Design review of a minibinder against a TetR family protein

The starting design was a 67-residue, three-helix minibinder set against a bacterial tetracycline repressor TetR C-terminal domain-containing protein. All structures and changes in binding described here were computed, not measured.

Target sequence: MSLYRHVPGKDDLVLLMVDAAFSEARLPEPPPPGWRARVEVAARLQWALYRRHPWLAPALSMTRPQLIPSGMAHTEWLLRALDGLGLDLGTMLRVAITMAGYVRGVATSLESEAQAEQDTGVTSDEWMASRQAKLEAIVASGDFPTIARLGTEPDHDTSLDTLFELGLGLMLDGIAALVARARR

Starting binder sequence: SFTRAKAIELAEELLDYFNNNGAFAVDASEPAIKYLKRRGDSKELISFYELTLSILKDVEAEQRARQ

Backbone model:
């Protein structure tokens, strides 16, 4: 029996939307030299993609990203970047999944912030004032002295871009350590 | 078959999906249409998705106007 005229459902269209979005993140040809640059470029392309499409990170299933052709291209890129460095294939796969999960994890907050202003009907100033009073009460308890010191910290940039950059560096340094150990 | 009634049903399911995930379906629609055209899917399927997303866009616009 042929399924000649299958009418697509919601899940089919959502997968198409995800695939379409990922296809926008074109991996460079030729690839940059070295594993670190290759992993970094993939992570930065994914980050830019999530910024352009705030709906994308929440829409992904962590258990099925490999079934989307454009997502499989990014997984293949990461595996090739790590190949030939002394890591077994299982380790390469776990690193690739971990990197993709990190980028998506930071990106998930992009959508919730955009939606919160729409849903609440309150300005961000009104919302922050309510939160600030609660935070001040918690800090005044004396139970959280390190958190209390944040009130005088001059370098307090915790934007998602800053967090992305910090975590990317940590992940790349960790991969470098893993590669160094495997070469011994 | 690719009917208007099916397009309405699909648009309603997509609206529920994006509302539950804190997203706007209109933001997803343009990349999907461009991708379908590049992939070379049938004109009938592309027209069905264009209709579905057009319905969804109208419903989202009405929701925003009521708020």

Binder helix 1 ran from target V7 and P8 past K10, L13 and V14 to M17 and W55. Helix 2 covered target L16 through S23, along with H53 and W55, while helix 3 rested mainly on target P8. Each round applied substitutions to the incumbent, the best design so far.

In round 1, grafting F2M/A28V onto the starting design loosened its predicted grip. Binder F2 had packed on target V7 and P8, and A28 on target M17 and W55. The variant could not be placed reliably. Valine may have crowded the alanine's site, but the two substitutions were not separated.

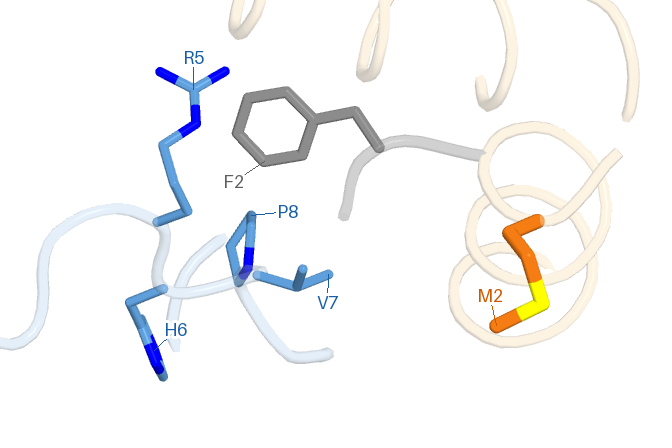
F2M near target V7 and P8, with the variant laid onto the earlier pose (old side chain gray, new orange, target residues blue). In every panel, a dashed line is a polar contact in that particular model; the text counts only contacts that most of the models share.

In round 2, according to the structural model, F2Y/F48Y increased binding, and it became the incumbent. Both substitutions kept an aromatic ring and added a hydroxyl. Binder Y2 still lay on target V7 and P8, while Y48, in helix 3, retained only V7. These contacts did not explain the gain.

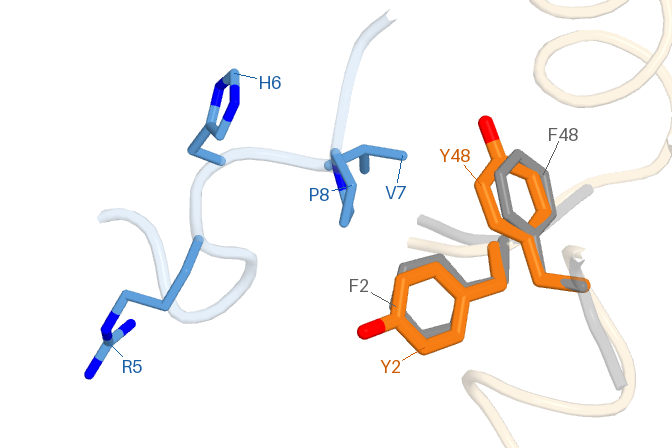
F2Y/F48Y beside target V7 and P8.

Once Y2W was made in round 3, the binder was expected to grip about as tightly as the incumbent. The larger ring traded target V7 and P8 for Y4, suggesting some latitude at this end of helix 1. Tyrosine stayed.

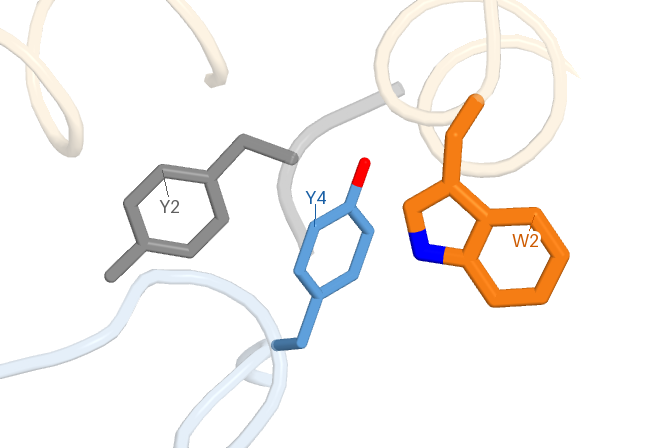
Y2W beside target Y4, with the old binder laid onto the new pose.

In round 4, S1M/R38S weakened predicted binding and was dropped. Binder S1 had grazed target V7, and methionine only brushed Y4 and V7. In helix 2, R38 had hydrogen-bonded to target S23, whereas the short serine made no lasting contact, a possible source of the loss.

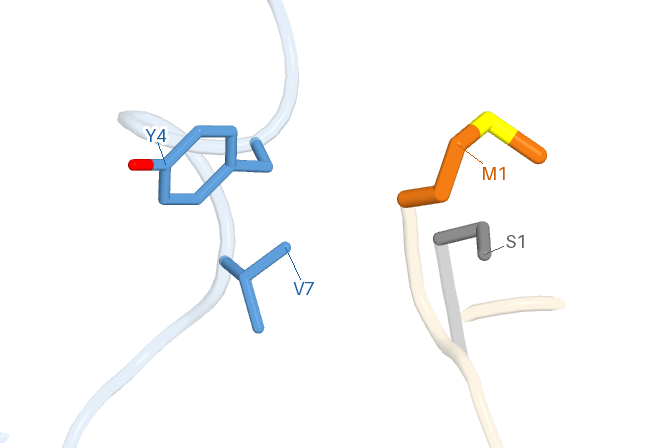
S1M near target Y4 and V7.

In round 5, S29P/Y48Q rendered the binder far less potent in the prediction, with no dependable pose. Binder S29 had skimmed target M17, and Y48 had packed on target V7. Proline could have distorted helix 2, and glutamine removed an aromatic surface. Neither was kept.

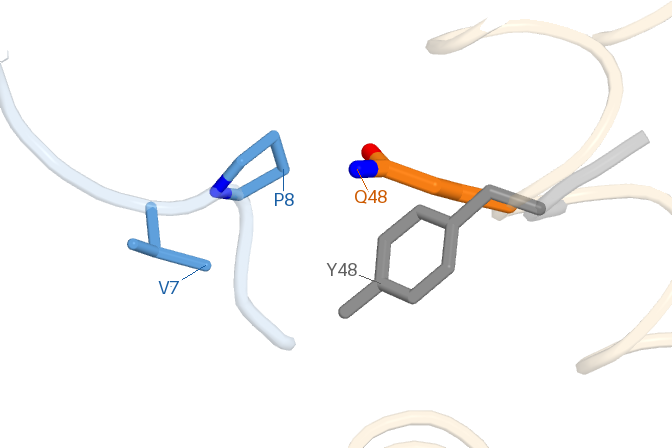
Y48Q near target V7 and P8.

In round 6, grafting A28F/S29D onto the incumbent greatly loosened its modelled grip, and the pair was rejected. The pose was again uncertain. Phenylalanine may have been too bulky between the binder and target M17 and W55, though aspartate also put a charge near the nonpolar M17.

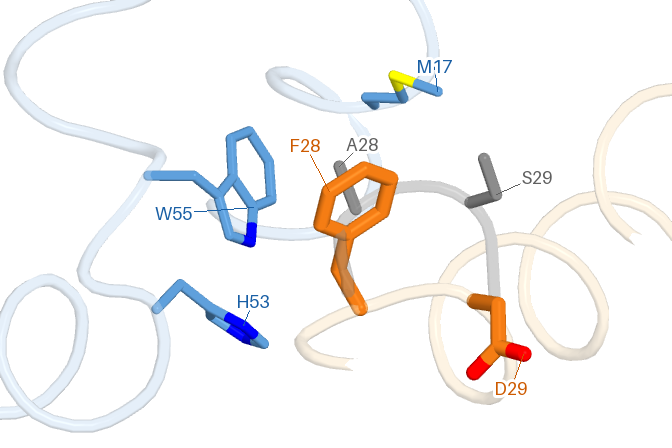
A28F/S29D near target M17, H53 and W55, with the variant laid onto the earlier pose.

In round 7, the model indicated that E13I/R39Q sharply decreased binding, so the incumbent stood. Binder E13 had packed against target K10, and R39 had lightly touched target L16 and D19. Both substitutions removed a charge opposite to one on the target, a plausible cost that could not be checked without a reliable pose.

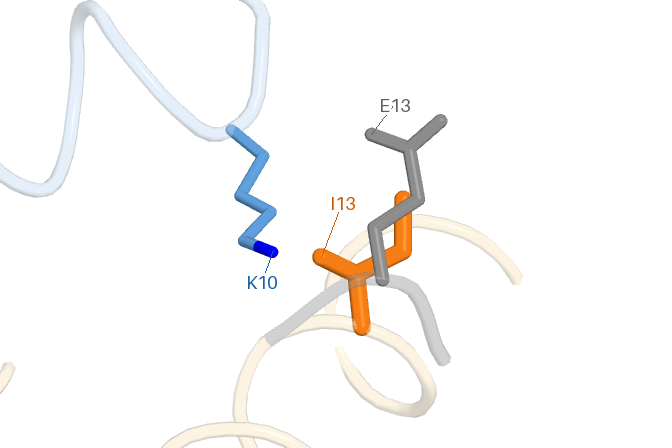
E13I beside target K10.

With K6R/F24Y made in round 8, the binder was predicted to grip more tightly and became the incumbent. Binder R6 packed on target V7, where lysine had made no consistent contact. F24 had lain on target Q118, but Y24 found no stable partner. Elsewhere, binder Y48 exchanged packing on target V7 for a hydrogen bond to the P8 backbone, and R38 lost its bond to target S23. Neither substitution could be credited alone.

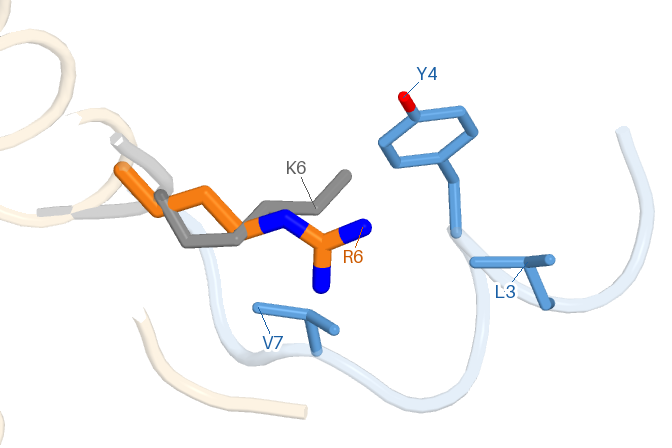
K6R near target L3, Y4 and V7.

In round 9, R6I/G22L had no appreciable effect on predicted binding and was not adopted. Isoleucine only grazed target V7, and binder L22 lost the backbone hydrogen bond that glycine had made to target Q115. New packing, of binder L14 on target M17 and binder Y24 on target P54 and W55, may have compensated.

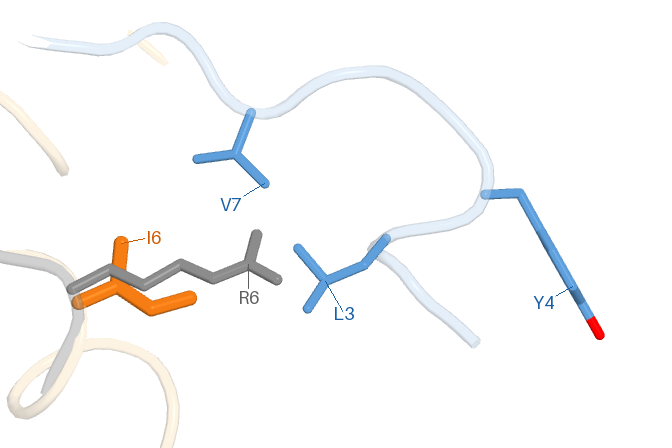
R6I near target L3, Y4 and V7.

In round 10, P31E rendered the binder more potent in the model and was carried forward. Binder P31 had by then only skimmed target A20 and E24. Glutamate packed on target H53 and W55, despite lying near the like charge of E24. Binder Y17 also gained a hydrogen bond to the target A59 backbone, while R39 lost a salt bridge to target D19. Longer reach, or relief of proline strain in helix 2, could explain the improvement.

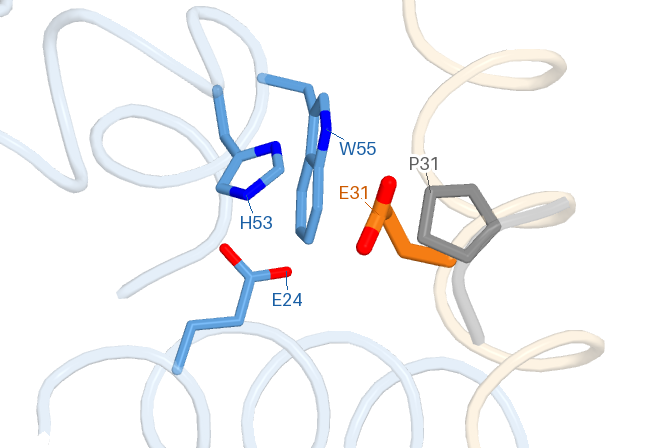
P31E among target E24, H53 and W55.

In round 11, grafting E31L/Y48F onto the incumbent left its predicted grip about the same, and neither was retained. Binder L31 packed on target A21, E24, H53 and W55, while F48, like the tyrosine before it, barely reached target V7. Binder Y17 lost its bond to target A59. The result suggested that packing mattered more than charge at position 31.

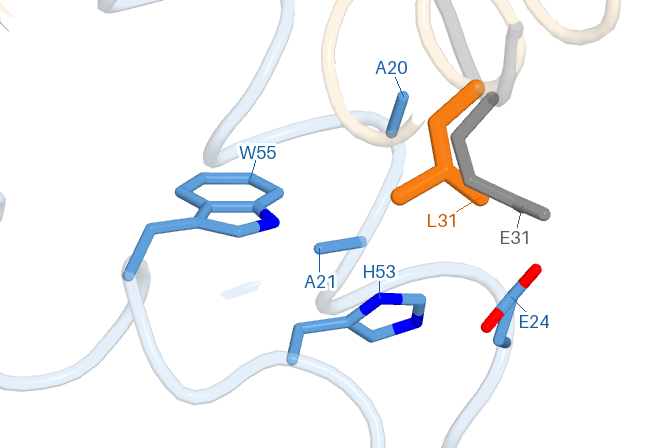
E31L among target A20, A21, E24, H53 and W55.

In round 12, according to the model, R39K/Y49F decreased binding, and it was set aside. Lysine gave up the faint contact of binder R39 with target L16 and D19. In helix 3, F49 kept the tyrosine's packing on target L13 and added P8. Binder Y17 left target A59 and E31 left target W55, although D27 gained hydrogen bonds to target H53 and W55. These mixed changes gave no clear cause.

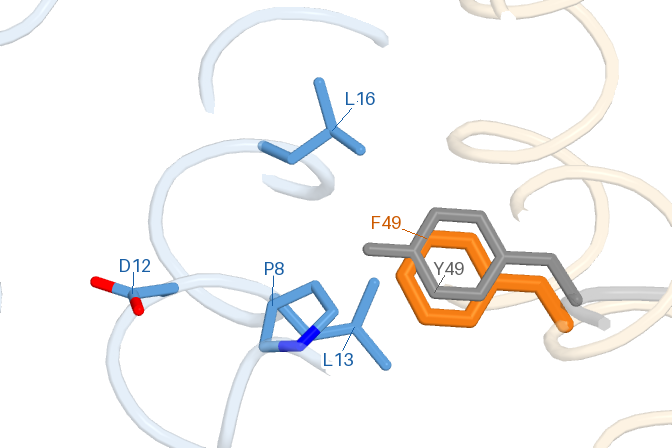
Y49F near target P8, D12, L13 and L16.

Once S29M was made in round 13, the expected grip roughly matched that of the incumbent, which stayed. Methionine packed on target M17, which serine had only brushed. Binder D27 and E31 shifted as in round 12, and Y17 again lost its bond to target A59, so those changes were probably not decisive by themselves.

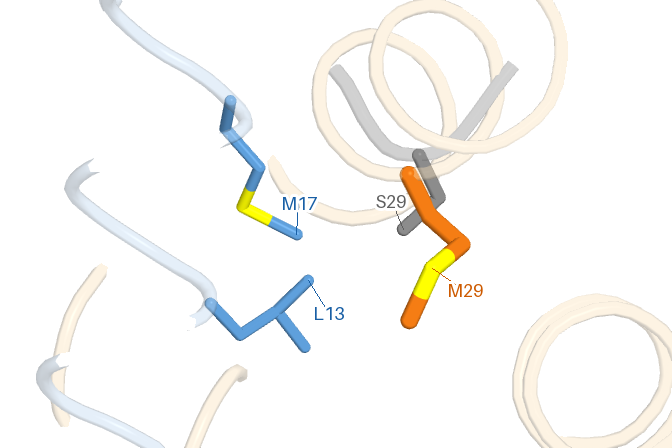
S29M beside target L13 and M17.

In round 14, Y17L/Y35I weakened computed binding and was discarded. Binder Y17 had packed on target K10, V14 and A59 and bonded to the A59 backbone, but leucine reached only M62. Binder Y35 had spanned target L16, D19, A20 and S23 and hydrogen-bonded to D19, whereas isoleucine kept only A20. The smaller aliphatic side chains apparently could not replace this broad, partly polar coverage.

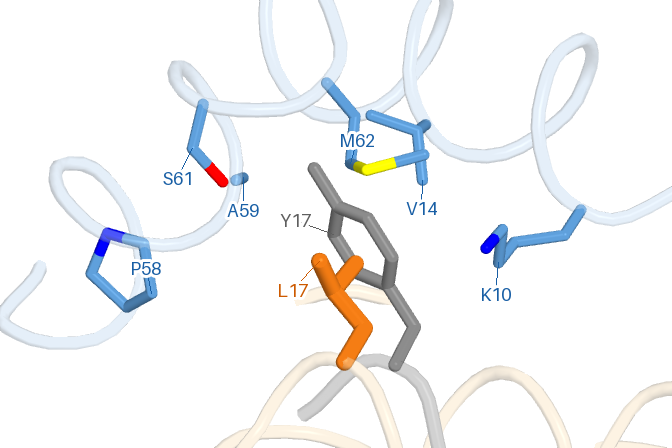
Y17L near target K10, V14, A59 and M62.

In round 15, Y24H/A32E rendered the binder much less potent in the prediction and was not kept. Binder Y24 had been lying on target P54 and W55, and A32 on target L16 and M17. No trustworthy pose emerged. A charged glutamate against that hydrophobic patch was a likely problem, though histidine may have contributed.

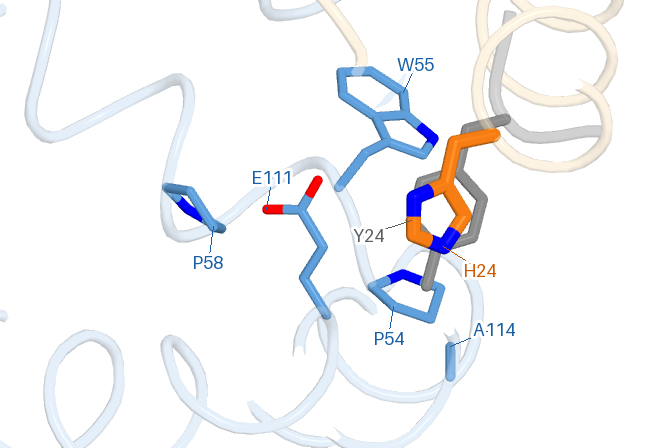
Y24H near target P54, W55 and P58.

In round 16, grafting L10Y/Y17F onto the incumbent greatly loosened its predicted grip, and both were rejected. Binder L10 had packed on target K10 and L13. Tyrosine instead lay on target V7 and G9 and hydrogen-bonded to the backbone of V7 and P8. Binder F17 touched target V14, A59 and M62 but lost K10 and the A59 bond, while Y35 lost packing on target D19 and S23. The new bonds apparently did not offset these losses.

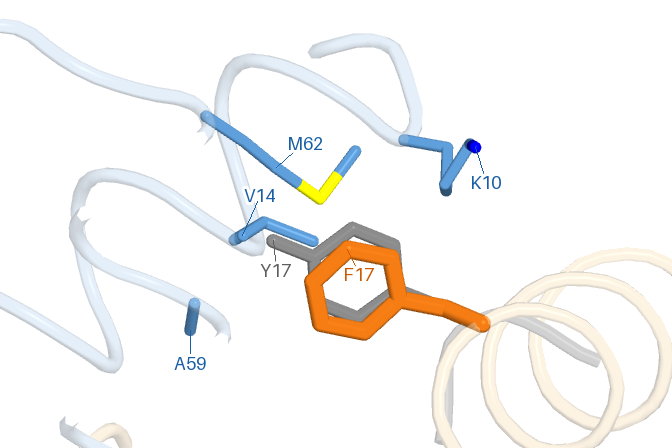
Y17F near target K10, V14, A59 and M62.

In round 17, the model indicated that Y17H/D27E left binding essentially unaffected, so the incumbent remained. Binder H17 preserved packing on target K10 and V14 and the bond to the A59 backbone, and also reached M62. E27, like aspartate, only grazed target W55. A ring able to donate a hydrogen bond seemed an adequate stand-in for tyrosine.

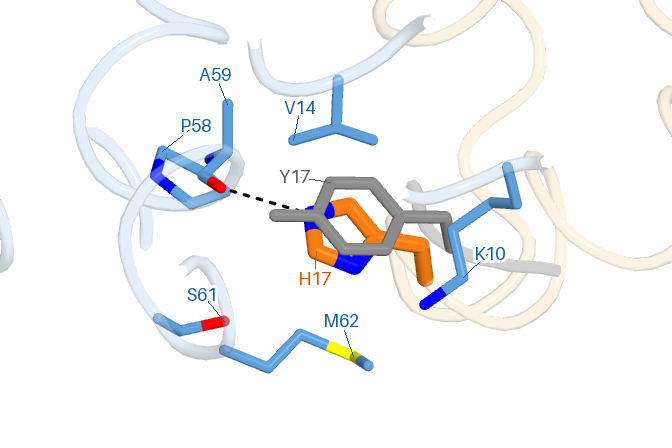
Y17H near target K10, V14, A59 and M62.

The best design was the incumbent from round 10, carrying F2Y/K6R/F24Y/P31E/F48Y. It had a confidently modelled interface and was predicted to bind far better than the start.

Final binder sequence: SYTRARAIELAEELLDYFNNNGAYAVDASEEAIKYLKRRGDSKELISYYELTLSILKDVEAEQRARQ

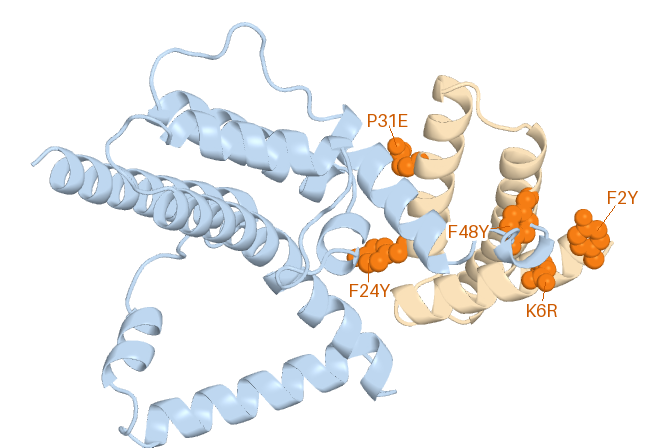
The whole final complex, with the target pale blue, the binder pale orange and side chains that differ from the start as orange spheres.

Overall, the predictions favored nonpolar coverage of target L13, L16, M17 and W55, supplied by binder L10, L14, F18, A28, A32 and L36. Around that core they favored a hydrogen-bonding ring at binder position 17, tyrosine at 35 facing target D19, and tyrosine at 24 over target P54 and W55. Position 31 did better with glutamate than proline, and leucine appeared comparable, both reaching target H53 and W55. Binder R6 and L45 covered target V7 and P8, E13 faced target K10, and Y49 rested on target L13.

The predictions argued against enlarging binder A28 or L10, placing charge at 32, putting proline or aspartate at 29, removing the charges at 13 and 39, and making both 17 and 35 aliphatic. Each of these warnings came from paired substitutions, so the individual costs remained uncertain.